Side-chain swaps in a nanobody against a Drosophila fibrinogen C-terminal domain

The binder covers a patch of β-strands and adjoining loops on the fibrinogen C-terminal domain-containing protein of Drosophila gunungcola. Leucine, methionine and histidine side chains lie in the middle of this surface, with charged residues toward its edges. The binder is a 117-residue nanobody (VHH).

Target sequence, possibly one domain of the protein: MTIQKRFDGSLSFDRKWEDYKIGFGHIQSEFFIGLEAINRITERHQHELLISITDINGQSAHALYENFQIGRENEGYALKSLGKYSGLAGDFLSHQLHKKFTTLDKNNDANYNLNCARDGNGGYWYNGCMDKNLNAKYYASGFPWGQTMLRSIIMMIRPK

Starting nanobody: QVQLQESGGGLVQAGGSLRLSCKASGIIFSTFTMTWYRQAPGKERELVALITTDGRIFTVDSVKGRFTISRDNVQNTVYLEMNNLKPEDTAVYYCNAEETERRLSYWGQGTQVTVSS

The predicted pose of the binder on its target:
């Protein structure tokens, strides 16, 4: 089940809490399925999370987390579990474990006074301001990813 | 020396079937996650299906129910069974082998699949 796609920057990810809660975009194009849907699905059964990334040079890799779950809205949709990591995309989510989701209009990052989601950076499970953010602003060729750029991502979940 | 060799591509009519194979040598195949990617002309390489070392499978929505990934750890081979092929499935298909602890990634040369209407 695909929960997010980015590949051309046609859809803004600079969205408020309510948009991240209910989802935005179209399933045949770029989209985010919504934090509420992800919570309902992952709360009922254990799920694995696959993140496939492709950089601006066409190089592809994946990250696999074997027990992905997020909390309810009253828990800030916190990243509750990830499970064992594998793949060559890098373990870029484990530092976000137990962090609440933050958007431009709702700062849930208790360890940081600035709202890192402002200035077009998108909503995310911030742990301070970060250089590897799947929801970062998409420029002409892609979006920032550490010292490189990503062109596309696909996020998928499956029941365990 | 590591080699991944894809085979089984070709020209097929819409609605037809193909079975792709990727035979690996020079690796401990059972420790690698195996993935099929495809690249149509003028498009980015995209994930098609992935199978982990212990047989867990991810398949993209556009081919779900039509394509099946499997592996044979005795023959050191990963397969892609493609049924009900459509013209939009036309691409070069690549196999990839990844092993996390040693940070290894290997690619095959690709096999062409062409689906005519």
């Amino acid at each position: 089940m695909t929960i997010q796609k980015r590949f051309d920057g046609s859809l803004s990810f600079d969205r408020k809490w309510e948009d991240y809660k209910i989802g935005f975009g179209h399933i045949q194009s770029e989209f985010f399925i919504g934090l509420e849907a992800i919570n309902r699905i992952t709360e009922r059964h254990q799920h694995e999370l696959l993140i496939s990334i492709t950089d601006i040079n066409g190089q592809s890799a994946h990250a696999l987390y074997e027990n992905f779950q997020i909390g309810r809205e009253n828990e800030g949709y916190a990243l509750k579990s990830l499970g064992k990591y594998s793949g060559l995309a890098g373990d870029f989510l484990s530092h976000q474990l137990h962090k609440k989701f933050t958007t431009l209009d709702k700062n849930n990052d208790a360890n940081y006074n600035l709202n890192c989601a402002r200035d077009g950076n998108g909503g995310y499970w911030y742990n301070g301001c970060m250089d590897k953010n799947l929801n970062a602003k998409y420029y002409a060729s892609g979006f920032p990813w550490g010292q490189t750029m990503l062109r596309s991502i696909i996020m998928m979940i499956r029941p365990k | 020396q590591v080699q991944l060799q894809e085979s089984g591509g070709g020209l097929v009519q819409a609605g037809g079937s193909l079975r792709l194979s990727c035979k690996a040598s020079g690796i401990i195949f059972s420790t690698f996650t195996m993935t099929w990617y495809r690249q149509a002309p003028g498009k980015e390489r995209e994930l098609v299906a992935l199978i982990t070392t212990d047989g867990r499978i991810f398949t993209v929505d556009s081919v779900k129910g039509r394509f099946t990934i499997s592996r044979d750890n005795v023959q050191n081979t990963v397969y892609l069974e493609m049924n009900n092929l459509k013209p939009e499935d036309t691409a070069v298909y690549y196999c990839n082998a990844e092993e996390t602890e040693r940070r290894l990634s290997y690619w095959g040369q690709g096999t062409q699949v062409t689906v005519s209407s």

All structures and binding outcomes here are computed, and none is measured in the lab. Residues are numbered sequentially along each chain, not by an antibody scheme. Every swap is in the binder, and each variant is built on and compared with the incumbent, the best design so far.

At the start, the binder's CDR2 lies against the strands, with F58 on target L50, L64, M156 and R158, and R56 forming salt bridges to target E48 and E66. CDR3 meets target H62 and the S86–L88 loop. In the framework, Y37 rests on target S60, E44 pairs with target R151, and D61 hydrogen-bonds to target T2.

1. T100S/R103G, in CDR3, leaves predicted binding about the same. Serine keeps threonine's packing on target S86 and G87 and its hydrogen bond to the G87 backbone, while glycine gives up most of arginine's contact with target L88. The threonine methyl and the arginine side chain both seem dispensable here. The starting design remains the incumbent.

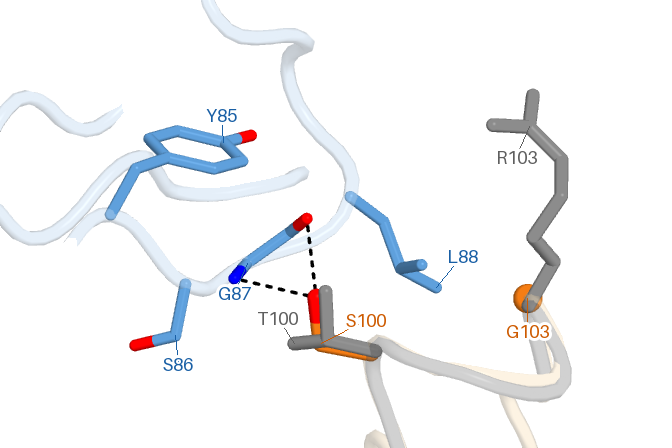
T100S/R103G beside target S86, G87 and L88, with old side chains in gray, new ones in orange and target residues in blue. These views use one predicted model apiece and draw its polar contacts as dashes; the description keeps to bonds found in a majority of the models.

2. D54S/I57P/E98Q/S105N is a better predicted binder and becomes the incumbent. In CDR2, position 54 has no steady contact before or after, while P57 keeps the backbone hydrogen bond to target R158 and adds packing on it. In CDR3, Q98 retains its contacts with target H62 and its packing on L88 but loses a hydrogen bond to the L88 backbone, and N105 settles against L88. Binder T52 gains contact with target L64, and binder R56 gains target K160 while losing its bridge to E66. Proline may steady CDR2, but no one swap can be credited from this variant.

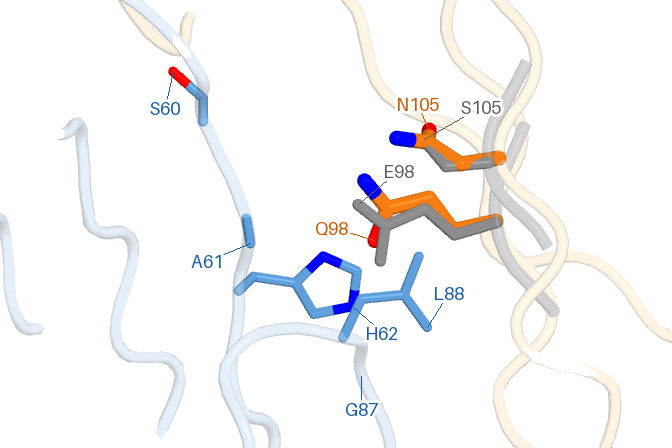
E98Q/S105N near target H62, G87 and L88.

3. F58Y/T100D is a much poorer predicted binder, and the model cannot place it reliably. It adds a hydroxyl to the ring lying on target L50, L64 and M156, and puts a charge where threonine bonds to the target G87 backbone. Either could be costly, and the variant is dropped.

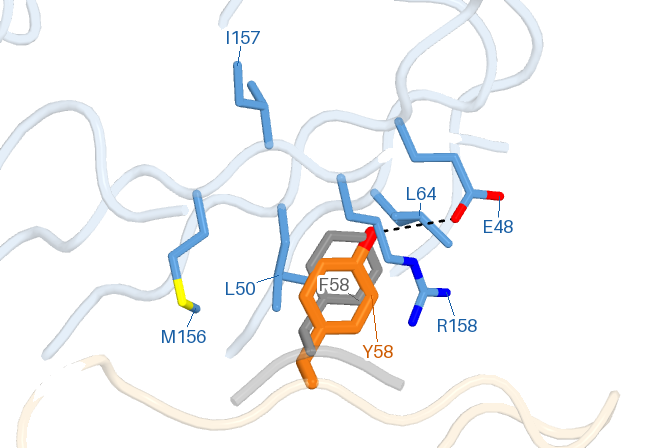
F58Y among target E48, L50, L64, M156 and R158.

4. With L50N/F58M the modelled interface deteriorates sharply, leaving no dependable pose. In the incumbent, binder L50 in CDR2 rests on target L50 and H62, next to the patch F58 covers. A polar amide and a flexible methionine probably cover this largely hydrophobic area less well than a leucine and a flat ring.

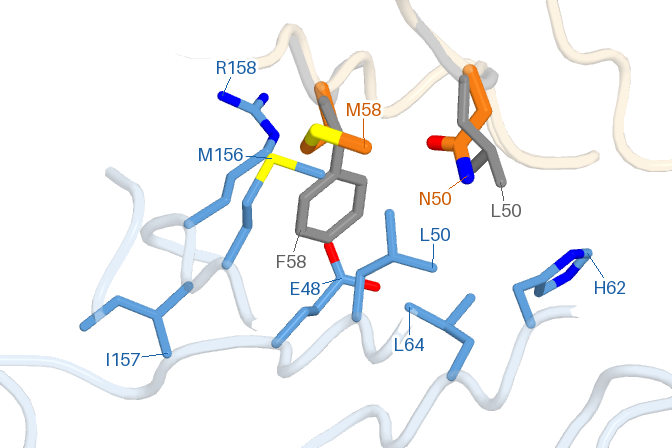
L50N/F58M laid onto the earlier design's pose, near target L50, H62, L64 and M156.

5. Q98E, a reversion, is predicted to bind more weakly, so glutamine stays. Glutamate keeps the contacts with target H62 and L88 and even recovers the hydrogen bond to the L88 backbone, though binder T52 loses target L64. A neutral amide may be cheaper to tuck into the interface than a carboxylate, which must shed water. This suggests E98Q contributes to the gain in variant 2.

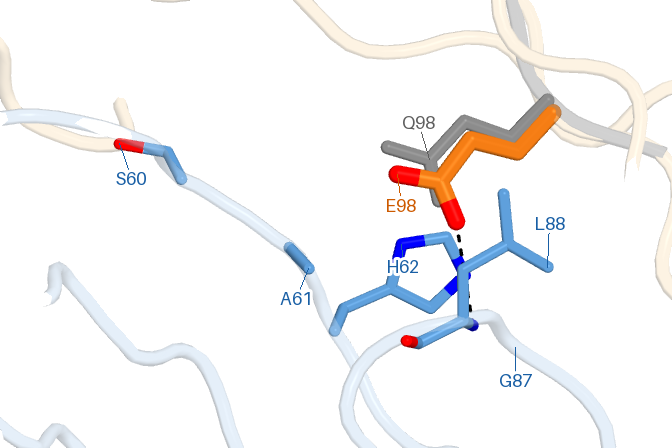
Q98E beside target H62 and L88.

6. P57I/Q98E/T100S/L104R makes a far poorer predicted binder, with no trustworthy placement. It removes the proline on target R158, restores the unfavorable glutamate, trims T100 and adds a charge at CDR3 position 104, which only grazes target L88. The loss exceeds that of Q98E alone, so the other swaps probably add to it.

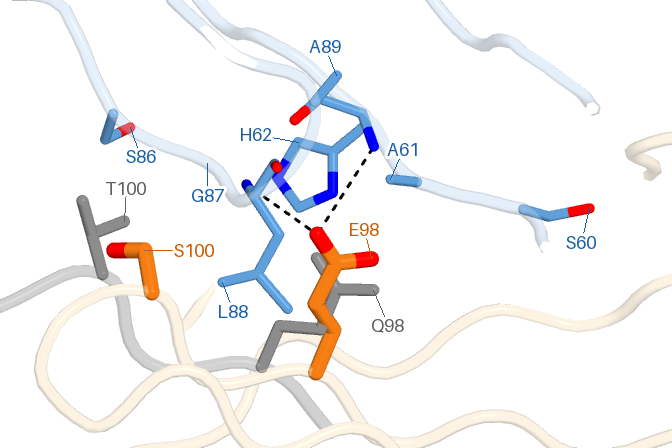
Q98E/T100S near target H62, S86, G87 and L88.

7. F58Y alone is a poorer predicted binder. Tyrosine gains a hydrogen bond to target E48 and still covers L50, L64 and R158, but loses M156. Binder T52 also loses its packing on target L64, and binder Q98 on target H62. The hydroxyl may draw the ring toward E48 at the expense of the wider fit, so phenylalanine is kept.

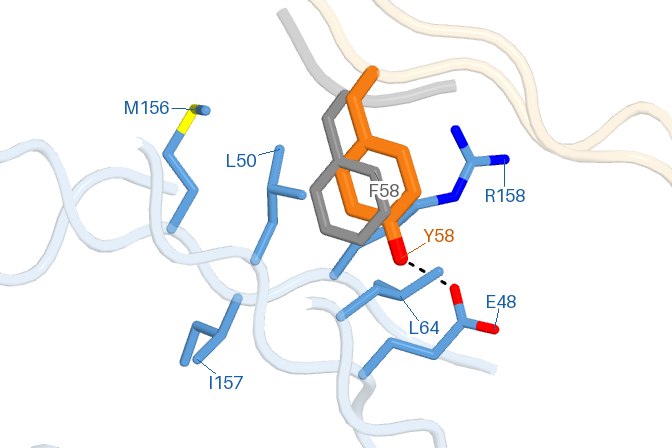
F58Y near target E48, L50, L64 and M156.

8. R56S/P57L/F58Y/T100K is predicted to bind far more weakly, and its pose is uncertain. Serine cannot replace arginine's salt bridge to target E48 or its reach to R158 and K160. The variant also removes the proline, repeats the tyrosine and sets a long, charged lysine by target G87, so the cause cannot be singled out.

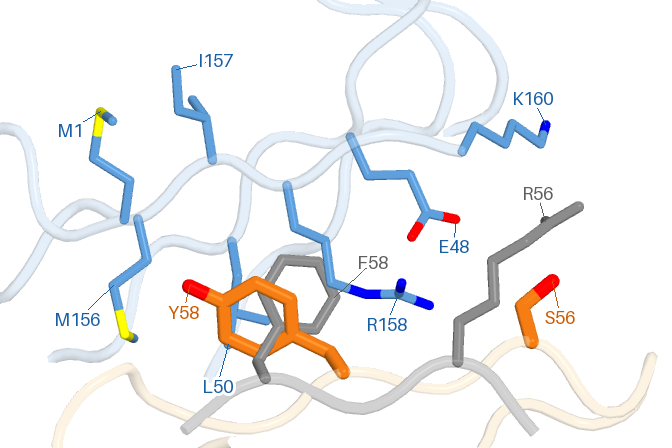
R56S/F58Y near target E48, M156, R158 and K160.

9. E99S, in CDR3, makes the modelled interface deteriorate greatly, with no convincing pose. E99 only brushes target L88 in the incumbent, so its contacts do not explain the result. It may help hold the shape of the loop, and it stays.

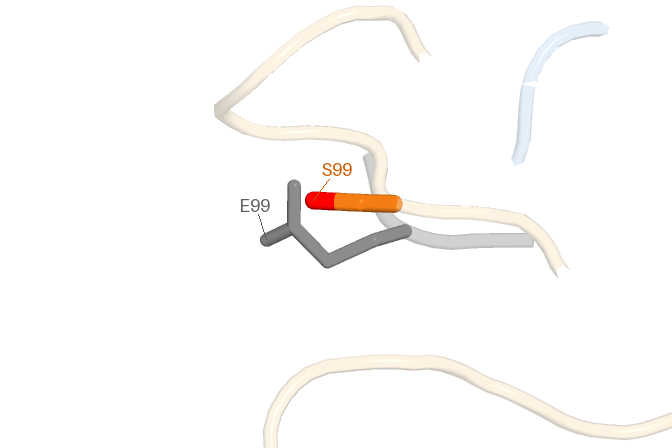
E99S, with no target residue close enough to be drawn.

10. T33E/R56T/P57V/N105T is a much poorer predicted binder that the model cannot position with confidence. In CDR1, T33E brings a charge to the contact with target H62. The other swaps remove the salt bridge to target E48, the proline against R158 and the asparagine on L88. Any of these could contribute.

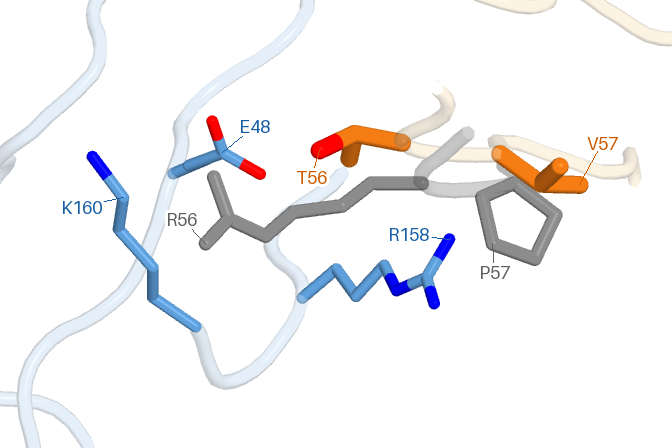
R56T/P57V beside target E48, R158 and K160.

11. For P57F/T100G, predicted binding is far weaker and no reliable pose emerges. A bulky ring replaces the proline next to target R158, and glycine removes the side chain lying on target S86. Both swaps allow more backbone freedom, which might loosen CDR2 and CDR3 together.

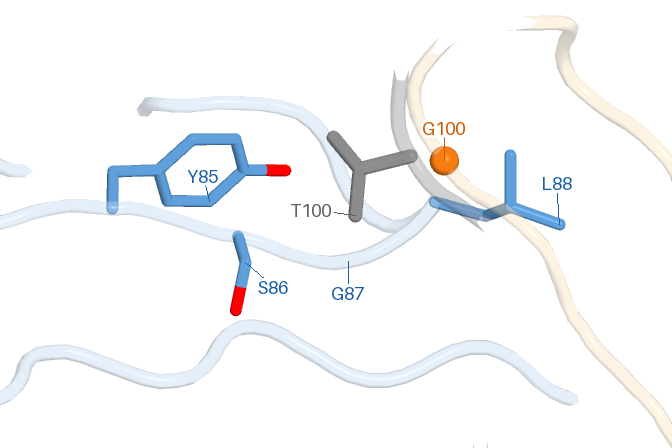
T100G beside target S86, G87 and L88.

12. T52A/F58M/R103V/L104V is predicted to bind much more weakly, again without a settled pose. Alanine shortens the CDR2 side chain on target L64, methionine replaces the central ring, and the valines shorten CDR3's reach toward target L88. F58M is shared with variant 4, which makes it a suspect, although it is never tried alone.

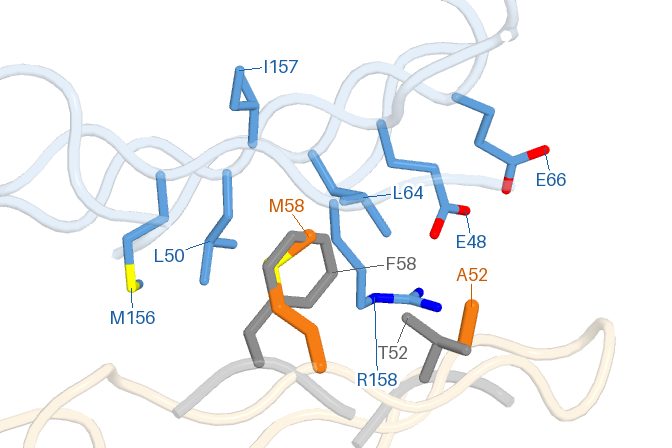
T52A/F58M near target L50, L64 and M156.

13. With T33M/T59I the modelled interface improves, giving a new incumbent. M33 trades threonine's packing on target H62 for light contact with L64, S86 and G87. Position 59, in CDR2, only skims target M156 with either residue. Binder Q98 lets go of target H62, and binder Y37 hydrogen-bonds to it instead. More nonpolar surface near target L64 and M156 may help, but these faint contacts do not show which swap matters.

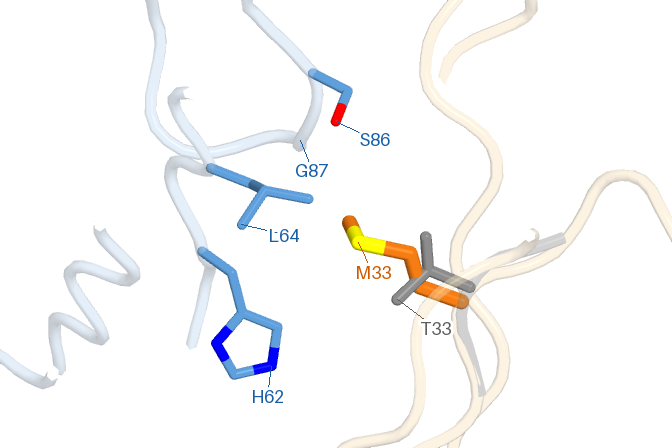
T33M near target H62, L64, S86 and G87.

14. T100D alone is a far poorer predicted binder. Aspartate keeps the packing on target S86 and G87 and the hydrogen bond to the G87 backbone, so the contacts offer no explanation. A carboxylate held against this loop, with no positive partner among its contacts, plausibly pays for losing water. Threonine stays.

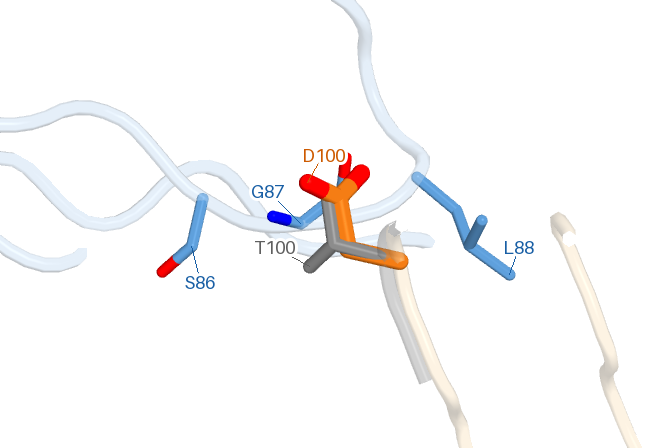
T100D against target S86, G87 and L88.

15. L50V is predicted to bind more tightly and becomes the incumbent. Valine packs on target L50 and H62 just as leucine does, and binder M33 now packs on target H62 too. Binder Y37 loses its hydrogen bond to target H62, and binder R56 its packing on target E48. A smaller side chain that is still hydrophobic may let its neighbors seat more closely.

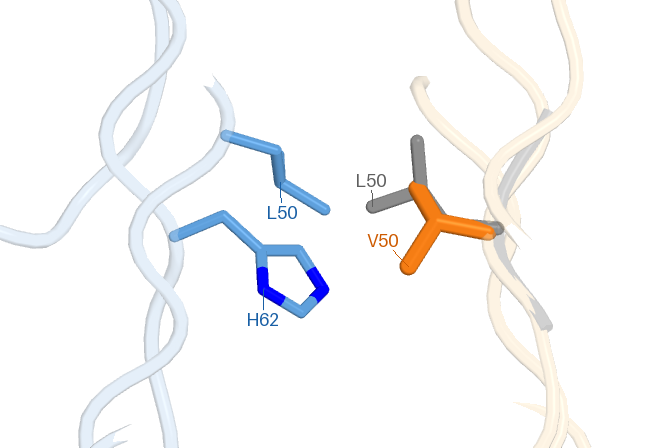
L50V against target L50 and H62.

16. M33T/T53S/P57I/Q98E causes the modelled interface to deteriorate markedly. T33 barely reaches target H62, where methionine packs on both H62 and L64. Position 53 in CDR2 has no steady contact either way, I57 keeps the backbone bond to target R158, and E98 regains its bond to the target L88 backbone. Binder T52 loses target L64 and F58 loses target I157, while new packing of binder R56 on target E48 and W107 on target S60 does not compensate. Thinner coverage of L64 and the restored charge are plausible causes.

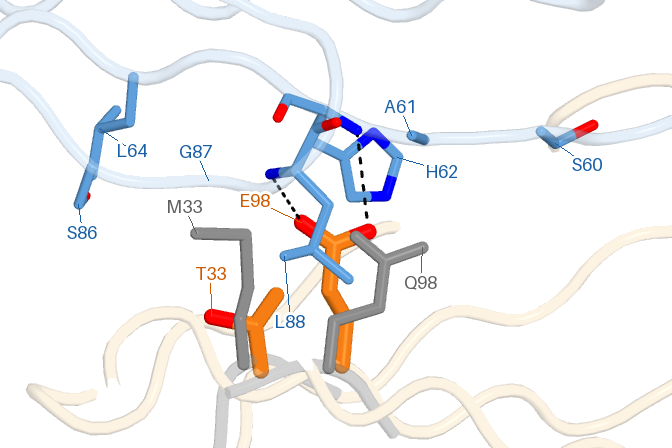
M33T/Q98E near target H62, L64 and L88.

The best design overall is variant 15, which carries T33M/L50V/D54S/I57P/T59I/E98Q/S105N. It is a far better predicted binder than the start, and its interface is modelled with confidence.

Final nanobody: QVQLQESGGGLVQAGGSLRLSCKASGIIFSTFMMTWYRQAPGKERELVAVITTSGRPFIVDSVKGRFTISRDNVQNTVYLEMNNLKPEDTAVYYCNAQETERRLNYWGQGTQVTVSS

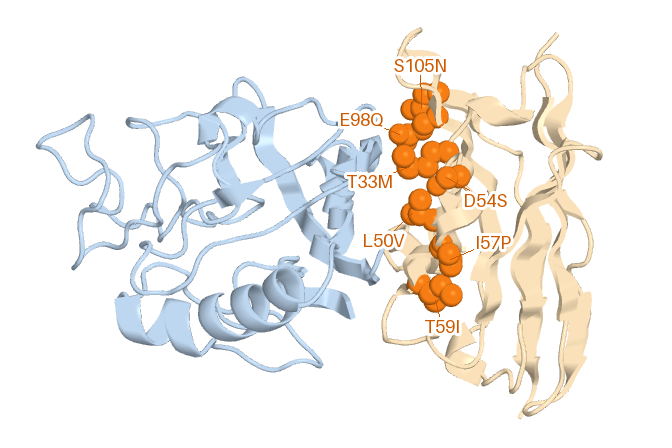
The whole final complex, with the target in pale blue, the binder in pale orange and side chains that differ from the start as orange spheres.

The predictions favor close, mostly nonpolar coverage of target L50, H62, L64 and M156. On the binder, that means phenylalanine at 58 and a compact valine at 50, supported by M33 and T52, with T35 hydrogen-bonding to target H62. Along the target's S86–L88 loop, they favor neutral polar residues: glutamine at 98 and a small hydroxyl side chain at 100.

At the edges, the favored design keeps binder R56 paired with target E48, P57 against target R158, E44 with target R151 and D61 with target T2. The evidence is weaker here, since 56 and 57 change only alongside other positions and the framework contacts are untested. Binder E99 is worth retaining despite its slight contact. The predictions argue against tyrosine at 58, glutamate at 98 and aspartate at 100, even though each keeps or adds a hydrogen bond.